Mutating a nanobody against a DUF424 domain-containing protein

The target was a DUF424 domain-containing protein from the TACK group, with the sequence: MQGGIDWGKMCYVKVHRYGGEVLVALCDEELLGRTLSDGRIEFEVSERFYGGIRVTLREAARYIAEGTIINAVGENVISMLVHLNEGVLEAVVWIAGVPHVQIVR

The starting nanobody (both chains are numbered sequentially): QVQLQESGGGLVQPGGSLRLSCAASGSSISNKAVGWYRQAPGKQREPVAISFGRGTTWYAEPVKGRFTISRDNAQNKVYLQMNSLKPEDTAVYYCWLRPPGTPESSWGQGTQVTVSS

Structure prediction before any mutation:
């Protein structure tokens, strides 16, 4: 792969619906249930929030297109988000070497 | 406080190659996102290539297959191998690093790349 997106890579996607909002929560497959900590910040990749269906990045992109809020954690899901919209990179924050972003549309 | 210093820019013919280097000091690049942005005259600065720190790389569409980002965490350096250069690659290239816990970036001073006959 010439540094392109590995569209077959697996991730988790969970859709939360509140009023008129569609929040799409996604995380890299290996992160679900882990707590990320760098001694100052602790972030839980909660199964309750991220633990939805296991899909490829290609399928995840379809869910992302319908979201009004996107919440993502992990290099693979965020690399895909930046591919879809380079501006996403401005909002990414790294916790324990793992990128996290929330986007409101 | 990290300082970034680019080198390796210059004038090259279309189809040619250049290798950009970025030396980081003041902080380790290990496990941090580092990469390259560029700014052509009259355009906004745009990302070119990113190394996410845990092995994932990202490339902008216009450079895929032609540019390769790499990093040497031990020497605290980031590289951009640019092959098959085109006039539209002409820009100032900036080394970029994102510190942990913030969406604010650190930037180098820039190195000019000019692709012209």
């Amino acid at each position: 792969m010439q540094g392109g997106i590995d569209w077959g890579k697996m991730c988790y996607v969970k859709v939360h619906r509140y009023g008129g909002e569609v929040l799409v929560a996604l995380c890299d497959e290996e992160l679900l249930g882990r707590t990320l900590s760098d001694g100052r910040i602790e972030f839980e990749v909660s199964e309750r929030f991220y633990g939805g269906i296991r899909v490829t990045l290609r399928e995840a992109a379809r869910y992302i297109a319908e979201g009004t809020i996107i919440n993502a954690v992990g290099e693979n899901v965020i690399s895909m988000l930046v591919h879809l919209n380079e501006g996403v990179l401005e909002a990414v924050v790294w916790i324990a070497g793992v990128p996290h972003v929330q986007i409101v549309r | 406080q990290v300082q970034l210093q680019e080198s390796g820019g210059g004038l090259v013919q279309p189809g040619g190659s250049l290798r950009l280097s970025c030396a980081a000091s003041g902080s380790s690049i290990s496990n941090k996102a580092v990469g390259w942005y560029r700014q052509a005259p009259g355009k906004q600065r745009e990302p070119v290539a990113i190394s996410f720190g845990r092995g994932t790389t990202w490339y902008a569409e216009p450079v895929k297959g032609r540019f390769t980002i790499s990093r040497d965490n031990a020497q605290n350096k980031v590289y951009l191998q640019m092959n098959s250069l085109k006039p539209e690659d002409t820009a100032v290239y900036y080394c970029w690093l994102r510190p942990p816990g913030t969406p604010e970036s650190s930037w180098g001073q820039g190195t000019q790349v000019t692709v012209s006959s």

Nothing was measured in the laboratory; all structures and effects on binding are a model's predictions.

The first mutant, with alanine in place of Ile50 and tyrosine in place of Phe52 in the nanobody's CDR2, was predicted to impair binding severely. In the parent sequence, Ile50 lay against target Leu89, while Phe52 sat among target Glu75, Ile78, Ser79, Trp94 and Pro99. The mutant could not be placed reliably on the target. Alanine may have left a gap, or tyrosine's hydroxyl may have crowded a snug site. Neither mutation was kept.

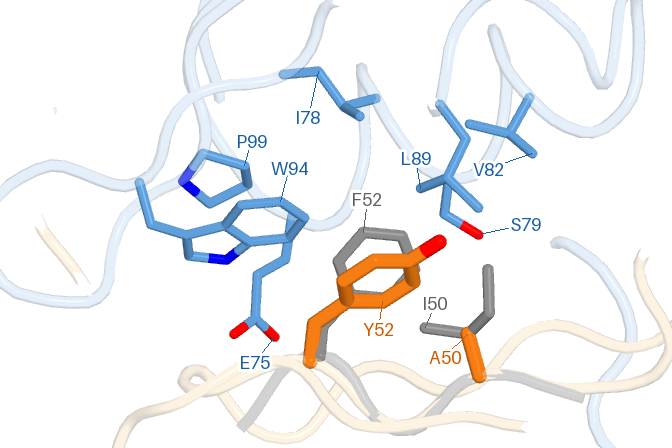
Tyrosine in place of Phe52 and alanine in place of Ile50, overlaid on the parent's pose near target Leu89, Trp94 and Pro99, with old side chains gray, new ones orange and target residues blue. Only one of the repeated predictions is pictured each time, with dashes for its possible hydrogen bonds; only those that persist from model to model count as bonds in the text.

Glutamine in place of Arg98, in CDR3, was predicted to impair binding sharply. The arginine had hydrogen-bonded to the backbone of target Leu89 and Val92 and rested against Trp94. Glutamine can also donate hydrogen bonds, but it is shorter and uncharged, and probably could not span the same site. No dependable pose emerged, and Arg98 stayed.

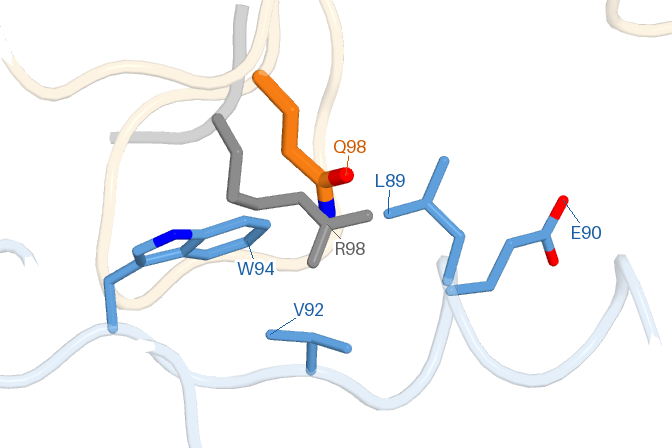
Glutamine in place of Arg98, with target Leu89, Val92 and Trp94.

Isoleucine in place of Ala33 in CDR1, together with lysine in place of Arg54 in CDR2, brought a large predicted impairment of binding. Ala33 had touched target Trp94, where a bulkier side chain might not fit. Arg54 had contacted target Glu75 and Val98, and its backbone hydrogen-bonded to Glu75. With the mutant's placement uncertain, the cause could not be assigned, and both mutations were dropped.

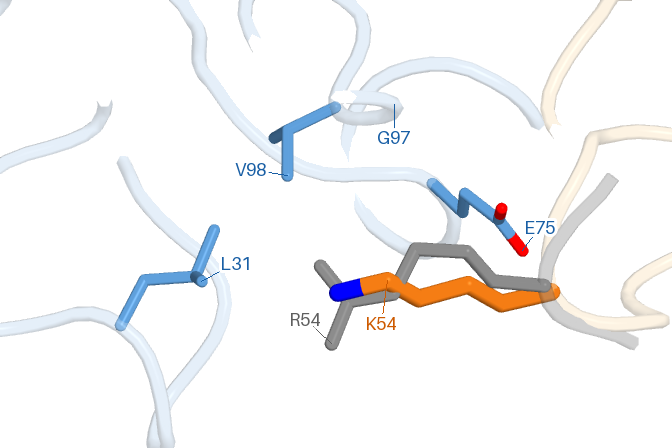
Lysine in place of Arg54, with target Glu75, Gly97 and Val98.

A CDR2 mutant carrying tryptophan in place of Gly53 and histidine in place of Tyr59 was predicted to impair binding greatly. Gly53 had only grazed target Glu75, and Tyr59 had leaned on target Gly3. Exchanging the smallest residue for the largest could have distorted the loop, though histidine may have contributed. The model found no convincing pose, and the parent sequence stood.

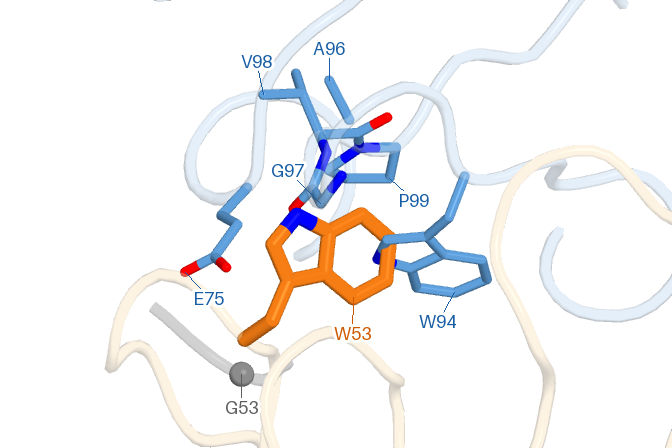
Tryptophan in place of Gly53, overlaid on the parent's pose near target Glu75, Trp94 and Gly97.

With phenylalanine in place of Ile50 and methionine in place of Arg98, the mutant was predicted to impair binding heavily. Both parent residues had met target Leu89. Methionine is long and flexible but cannot donate arginine's hydrogen bonds to the target backbone, and a rigid ring at position 50 may have been too bulky. The complex was poorly defined, and neither mutation was retained.

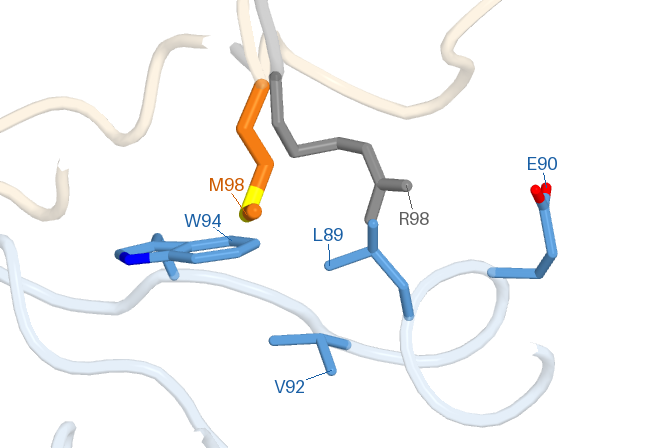
Methionine in place of Arg98, with target Leu89, Val92 and Trp94.

Asparagine in place of Gly53, paired with isoleucine in place of Arg98, was also predicted to impair binding by a wide margin. Isoleucine's side chain offers no hydrogen bonds to target Leu89 or Val92, while asparagine added bulk near target Glu75. Either change might explain the lack of a reliable pose. The pair was discarded.

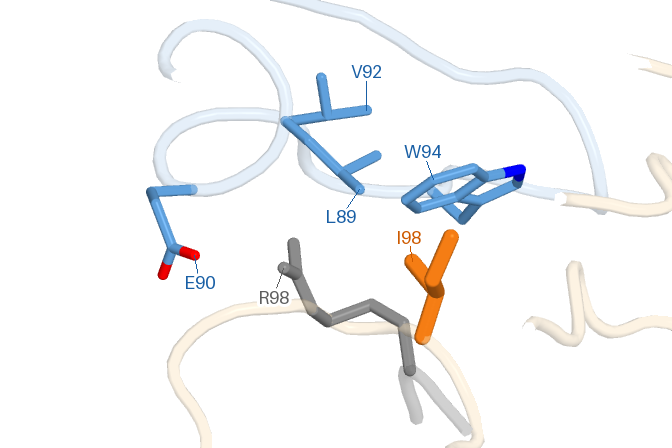
Isoleucine in place of Arg98, with target Leu89, Val92 and Trp94.

Methionine in place of Arg54 was predicted to improve binding. The hydrogen bond to target Glu75 survived, since it came from the nanobody's backbone. Methionine still lay against Glu75, but touched target Gly97 instead of Val98. Elsewhere, nanobody Gly53 now made a backbone hydrogen bond to Glu75, while Trp58 and Glu61 lost contact with target His83.

Although arginine beside glutamate looks attractive, no salt bridge had been modelled there. An uncharged side chain may have covered this surface with less cost for shedding water, though the contacts alone did not settle the reason. This mutant became the parent sequence.

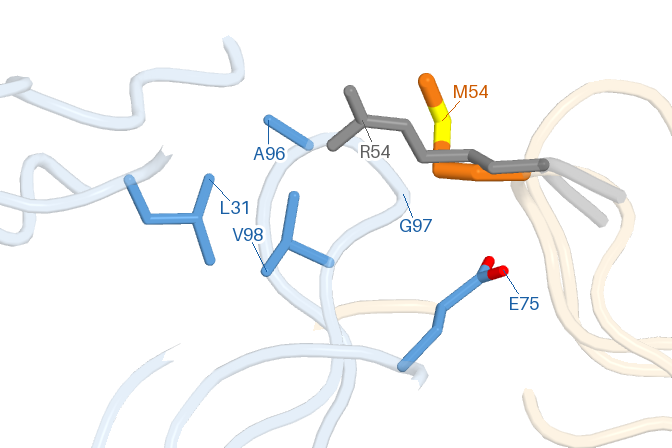
Methionine in place of Arg54, with target Glu75, Gly97 and Val98.

Serine in place of Thr56, in CDR2, was predicted to impair binding drastically. Thr56 had nestled against target Glu75 and hydrogen-bonded to it through both backbone and side chain. Serine keeps the hydroxyl, yet the mutant had no trustworthy pose. Threonine's methyl group may have supplied packing and held the hydroxyl in position, so even a conservative exchange can matter. Thr56 was retained.

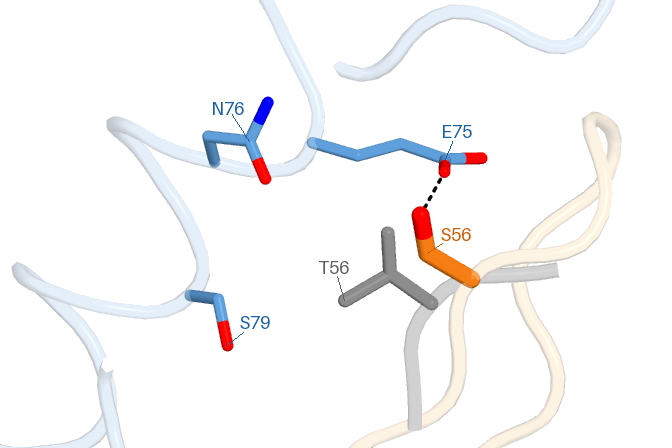
Serine in place of Thr56, with target Glu75, Asn76 and Ser79.

Combining serine in place of Thr56 with asparagine in place of Arg98 gave a severe predicted impairment of binding and no clear pose. Asparagine was probably too short to bridge target Leu89 and Val92 as arginine had. However, the serine had been damaging alone, so this mutant said little about asparagine. Both were set aside.

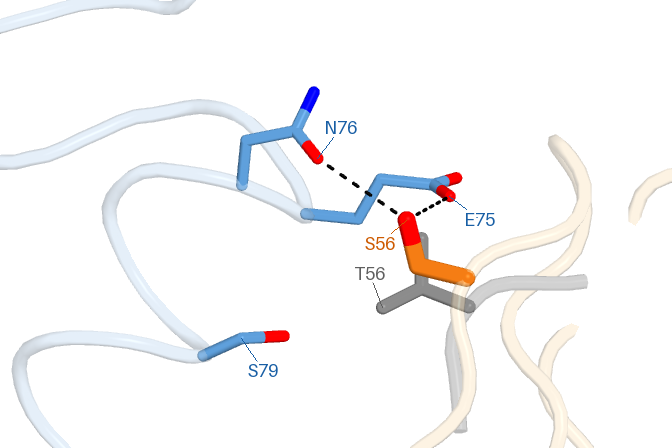
Serine in place of Thr56 in the double mutant, with target Glu75, Asn76 and Ser79.

Tyrosine in place of Gly55, in CDR2, was predicted to impair binding. Where glycine had only brushed target Glu75, tyrosine pressed against it and hydrogen-bonded to target Glu30. Nanobody Phe52 also gained a backbone hydrogen bond to target Trp94. But Gly53 lost its hydrogen bond to Glu75, and Met54 its contact with target Gly97. The new contacts apparently did not repay the disturbance to the loop, and glycine stayed.

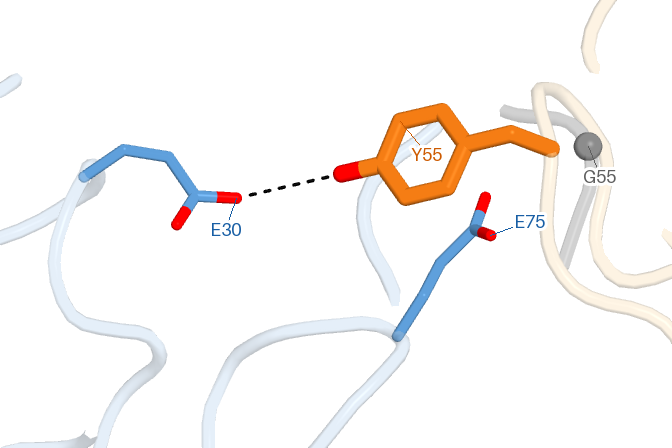
Tyrosine in place of Gly55, with target Glu30 and Glu75.

A mutant with valine in place of Gly53 and serine in place of Gly101, in CDR3, was predicted to impair binding greatly. Both glycines had bonded through their backbones, Gly53 to target Glu75 and Gly101 to the backbone of target Trp94. Branched valine may have strained CDR2, but the pose was unresolved and serine's share was unknown. The parent sequence was unchanged.

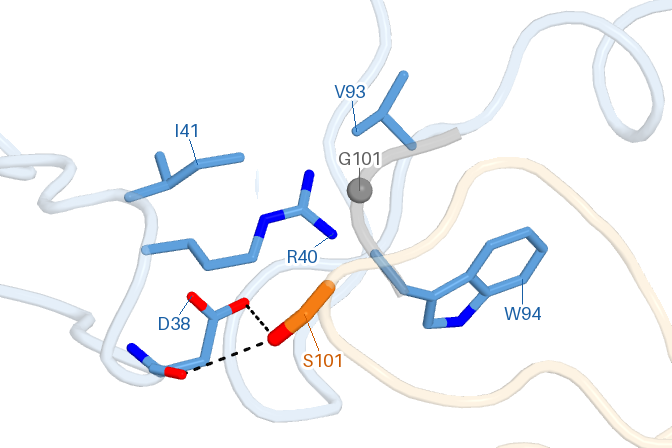
Serine in place of Gly101, with target Asp38, Arg40, Ile41 and Trp94.

Isoleucine in place of Thr56, along with serine in place of Thr102 in CDR3, was predicted to impair binding steeply. Isoleucine preserves threonine's branching but lacks the hydroxyl that had bonded to target Glu75, a plausible cause. Thr102 had only skimmed target Val92 and Val93, though its mutation could not be cleared of blame. No reliable complex was obtained, and both threonines remained.

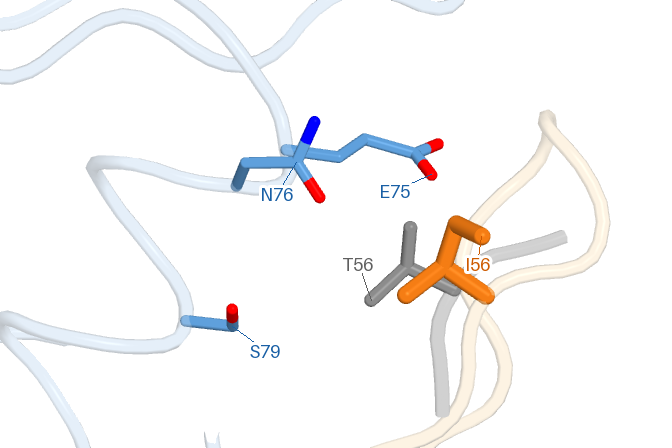
Isoleucine in place of Thr56, overlaid on the parent's pose near target Glu75, Asn76 and Ser79.

On its own, asparagine in place of Gly53 was predicted to impair binding severely. The backbone hydrogen bond to target Glu75 did not in principle require glycine, yet the mutant could not be positioned with confidence. The loop may need glycine's unusual backbone freedom or lack room for a side chain, which would also fit the tryptophan and valine mutants. Gly53 was kept.

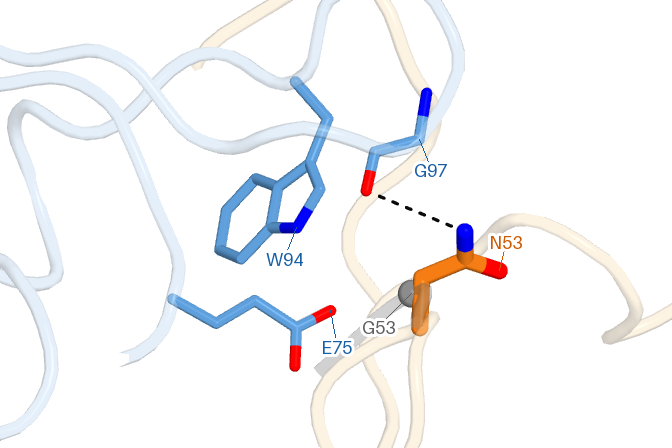
Asparagine in place of Gly53, with target Glu75, Trp94 and Gly97.

Leucine in place of Phe52 led to a large predicted impairment of binding, leaving the pose in doubt. The phenyl ring had reached from target Glu75, Ile78 and Ser79 in a helix to Trp94 and Pro99 in strands. Leucine is hydrophobic too, but smaller and not flat. Together with the earlier tyrosine mutant, this suggested a site sensitive to exact shape. Phe52 stayed.

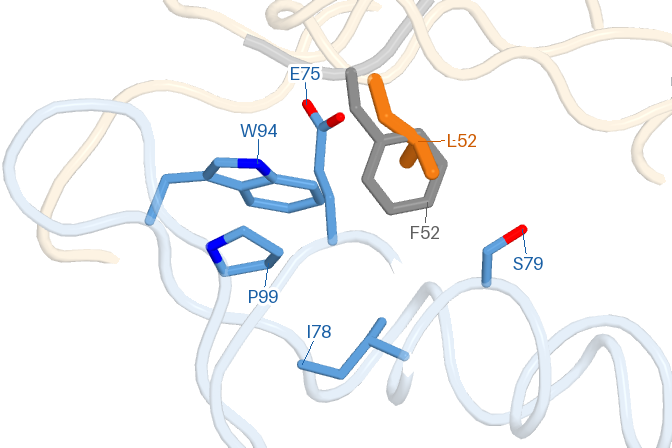
Leucine in place of Phe52, with target Glu75, Ile78, Ser79, Trp94 and Pro99.

Leucine in place of Ile50 plus aspartate in place of Gly55 was predicted to impair binding strongly. Leucine changed the shape of the side chain facing target Leu89. Aspartate put a negative charge near target Glu75 and, like tyrosine before it, removed a glycine from the loop. Without a credible pose these effects could not be separated, and neither mutation was adopted.

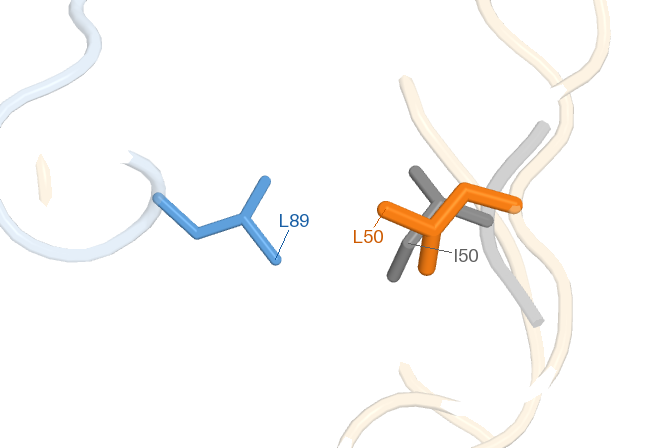
Leucine in place of Ile50, with target Leu89.

Tyrosine in place of Gly101 and arginine in place of Pro103, both in CDR3, were together predicted to improve binding greatly. Tyr101 preserved the backbone hydrogen bond with target Trp94, while its side chain hydrogen-bonded to target Asp38 and settled against Arg40, Ile41 and Ile95. Arg103 kept proline's contact with target Val93, added one with Ala91, and hydrogen-bonded to the Ala91 backbone.

The longer side chains seemed to extend the interface while leaving its existing anchors intact. Neither was tried alone, so the gain belonged to the pair, and both entered the parent sequence.

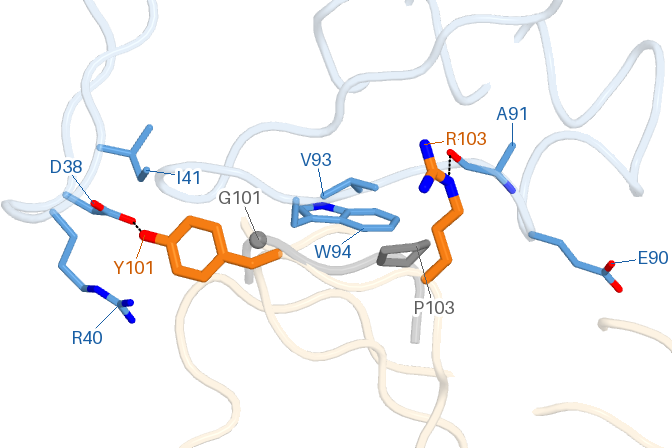
Tyrosine in place of Gly101 and arginine in place of Pro103, with target Asp38, Arg40, Ile41, Ala91, Val93 and Trp94.

Phenylalanine in place of Tyr59 was predicted to leave binding essentially unchanged. In this parent sequence tyrosine rested on target Gln2, and phenylalanine touched both Gln2 and Gly3. The hydroxyl had made no hydrogen bond to the target, which probably explained why it was dispensable. With no clear gain, Tyr59 remained.

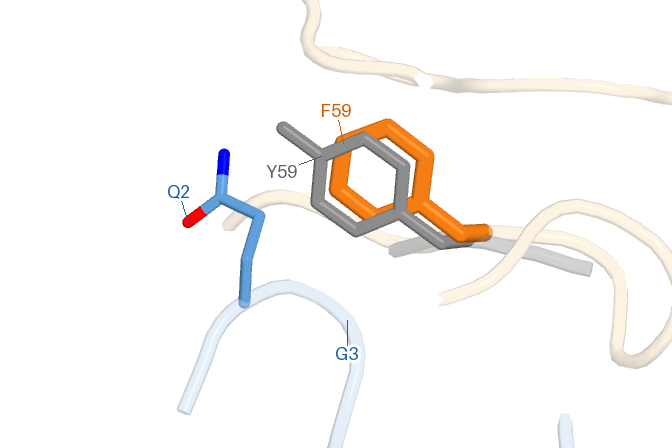
Phenylalanine in place of Tyr59, with target Gln2 and Gly3.

Leucine in place of Met54 made little predicted difference to binding. It kept the backbone hydrogen bond and packing with target Glu75 but no longer reached Gly97. That contact therefore seemed minor, and either hydrophobic side chain appeared adequate. Met54 was carried on.

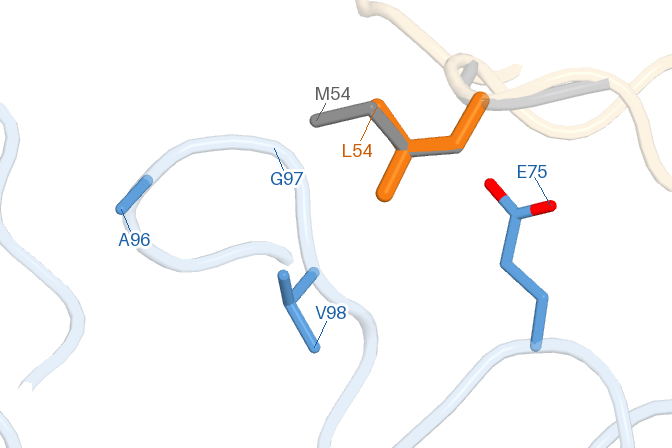
Leucine in place of Met54, with target Glu75, Gly97 and Val98.

Tyrosine in place of Thr102 was predicted to impair binding severely, and the mutant had no dependable pose. Threonine's faint contacts with target Val92 and Val93 did not explain so large an effect. A bulky ring may have reshaped CDR3 between nanobody Tyr101 and Arg103. The mutation was rejected.

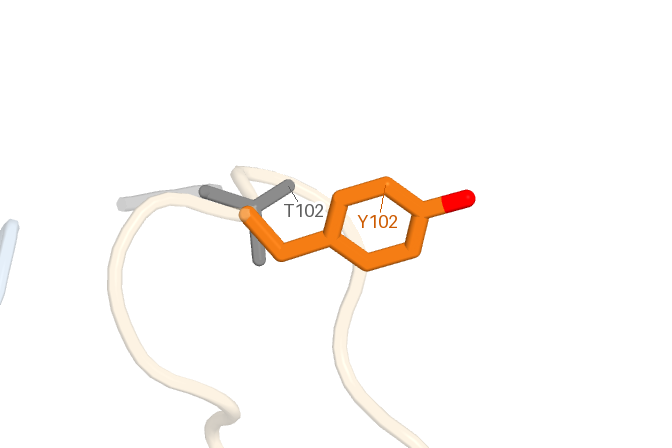
Tyrosine in place of Thr102, with no target residue near enough to be drawn.

The best design overall carried methionine in place of Arg54, tyrosine in place of Gly101 and arginine in place of Pro103. It had a confidently modelled interface and was predicted to bind far better than the starting nanobody.

Its sequence was: QVQLQESGGGLVQPGGSLRLSCAASGSSISNKAVGWYRQAPGKQREPVAISFGMGTTWYAEPVKGRFTISRDNAQNKVYLQMNSLKPEDTAVYYCWLRPPYTRESSWGQGTQVTVSS

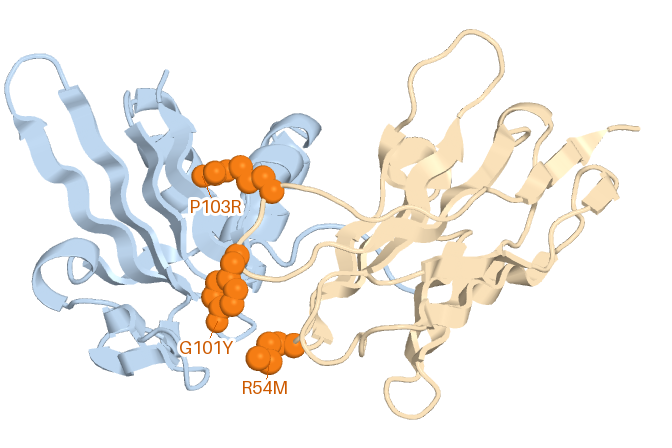
The final complex, with the target pale blue, the nanobody pale orange and the mutated side chains as orange spheres.

Against this target, the predictions favored a CDR2 fitted closely around target Glu75. That meant a phenyl ring at nanobody position 52, glycines at 53 and 55, methionine or leucine at 54, and threonine, with both hydroxyl and methyl, at 56. Either aromatic residue tried at 59 served. Nanobody Tyr37, Ile50 and Trp96 covered target Leu89, Trp58 lay along target Ser79, Val82 and Glu86, and Ala33 met target Trp94, although none of these was mutated alone.

In CDR3, the predictions favored long hydrogen-bond donors facing the target backbone: Arg98 for Leu89 and Val92, and Arg103 for Ala91, the latter paired with Tyr101 reaching the target loop around Asp38. They disfavored replacing Arg98, shrinking Phe52 or Thr56, adding side chains at 53 or 55, and placing a large ring at 102. Light contact with the target did not mean that a position was free to change.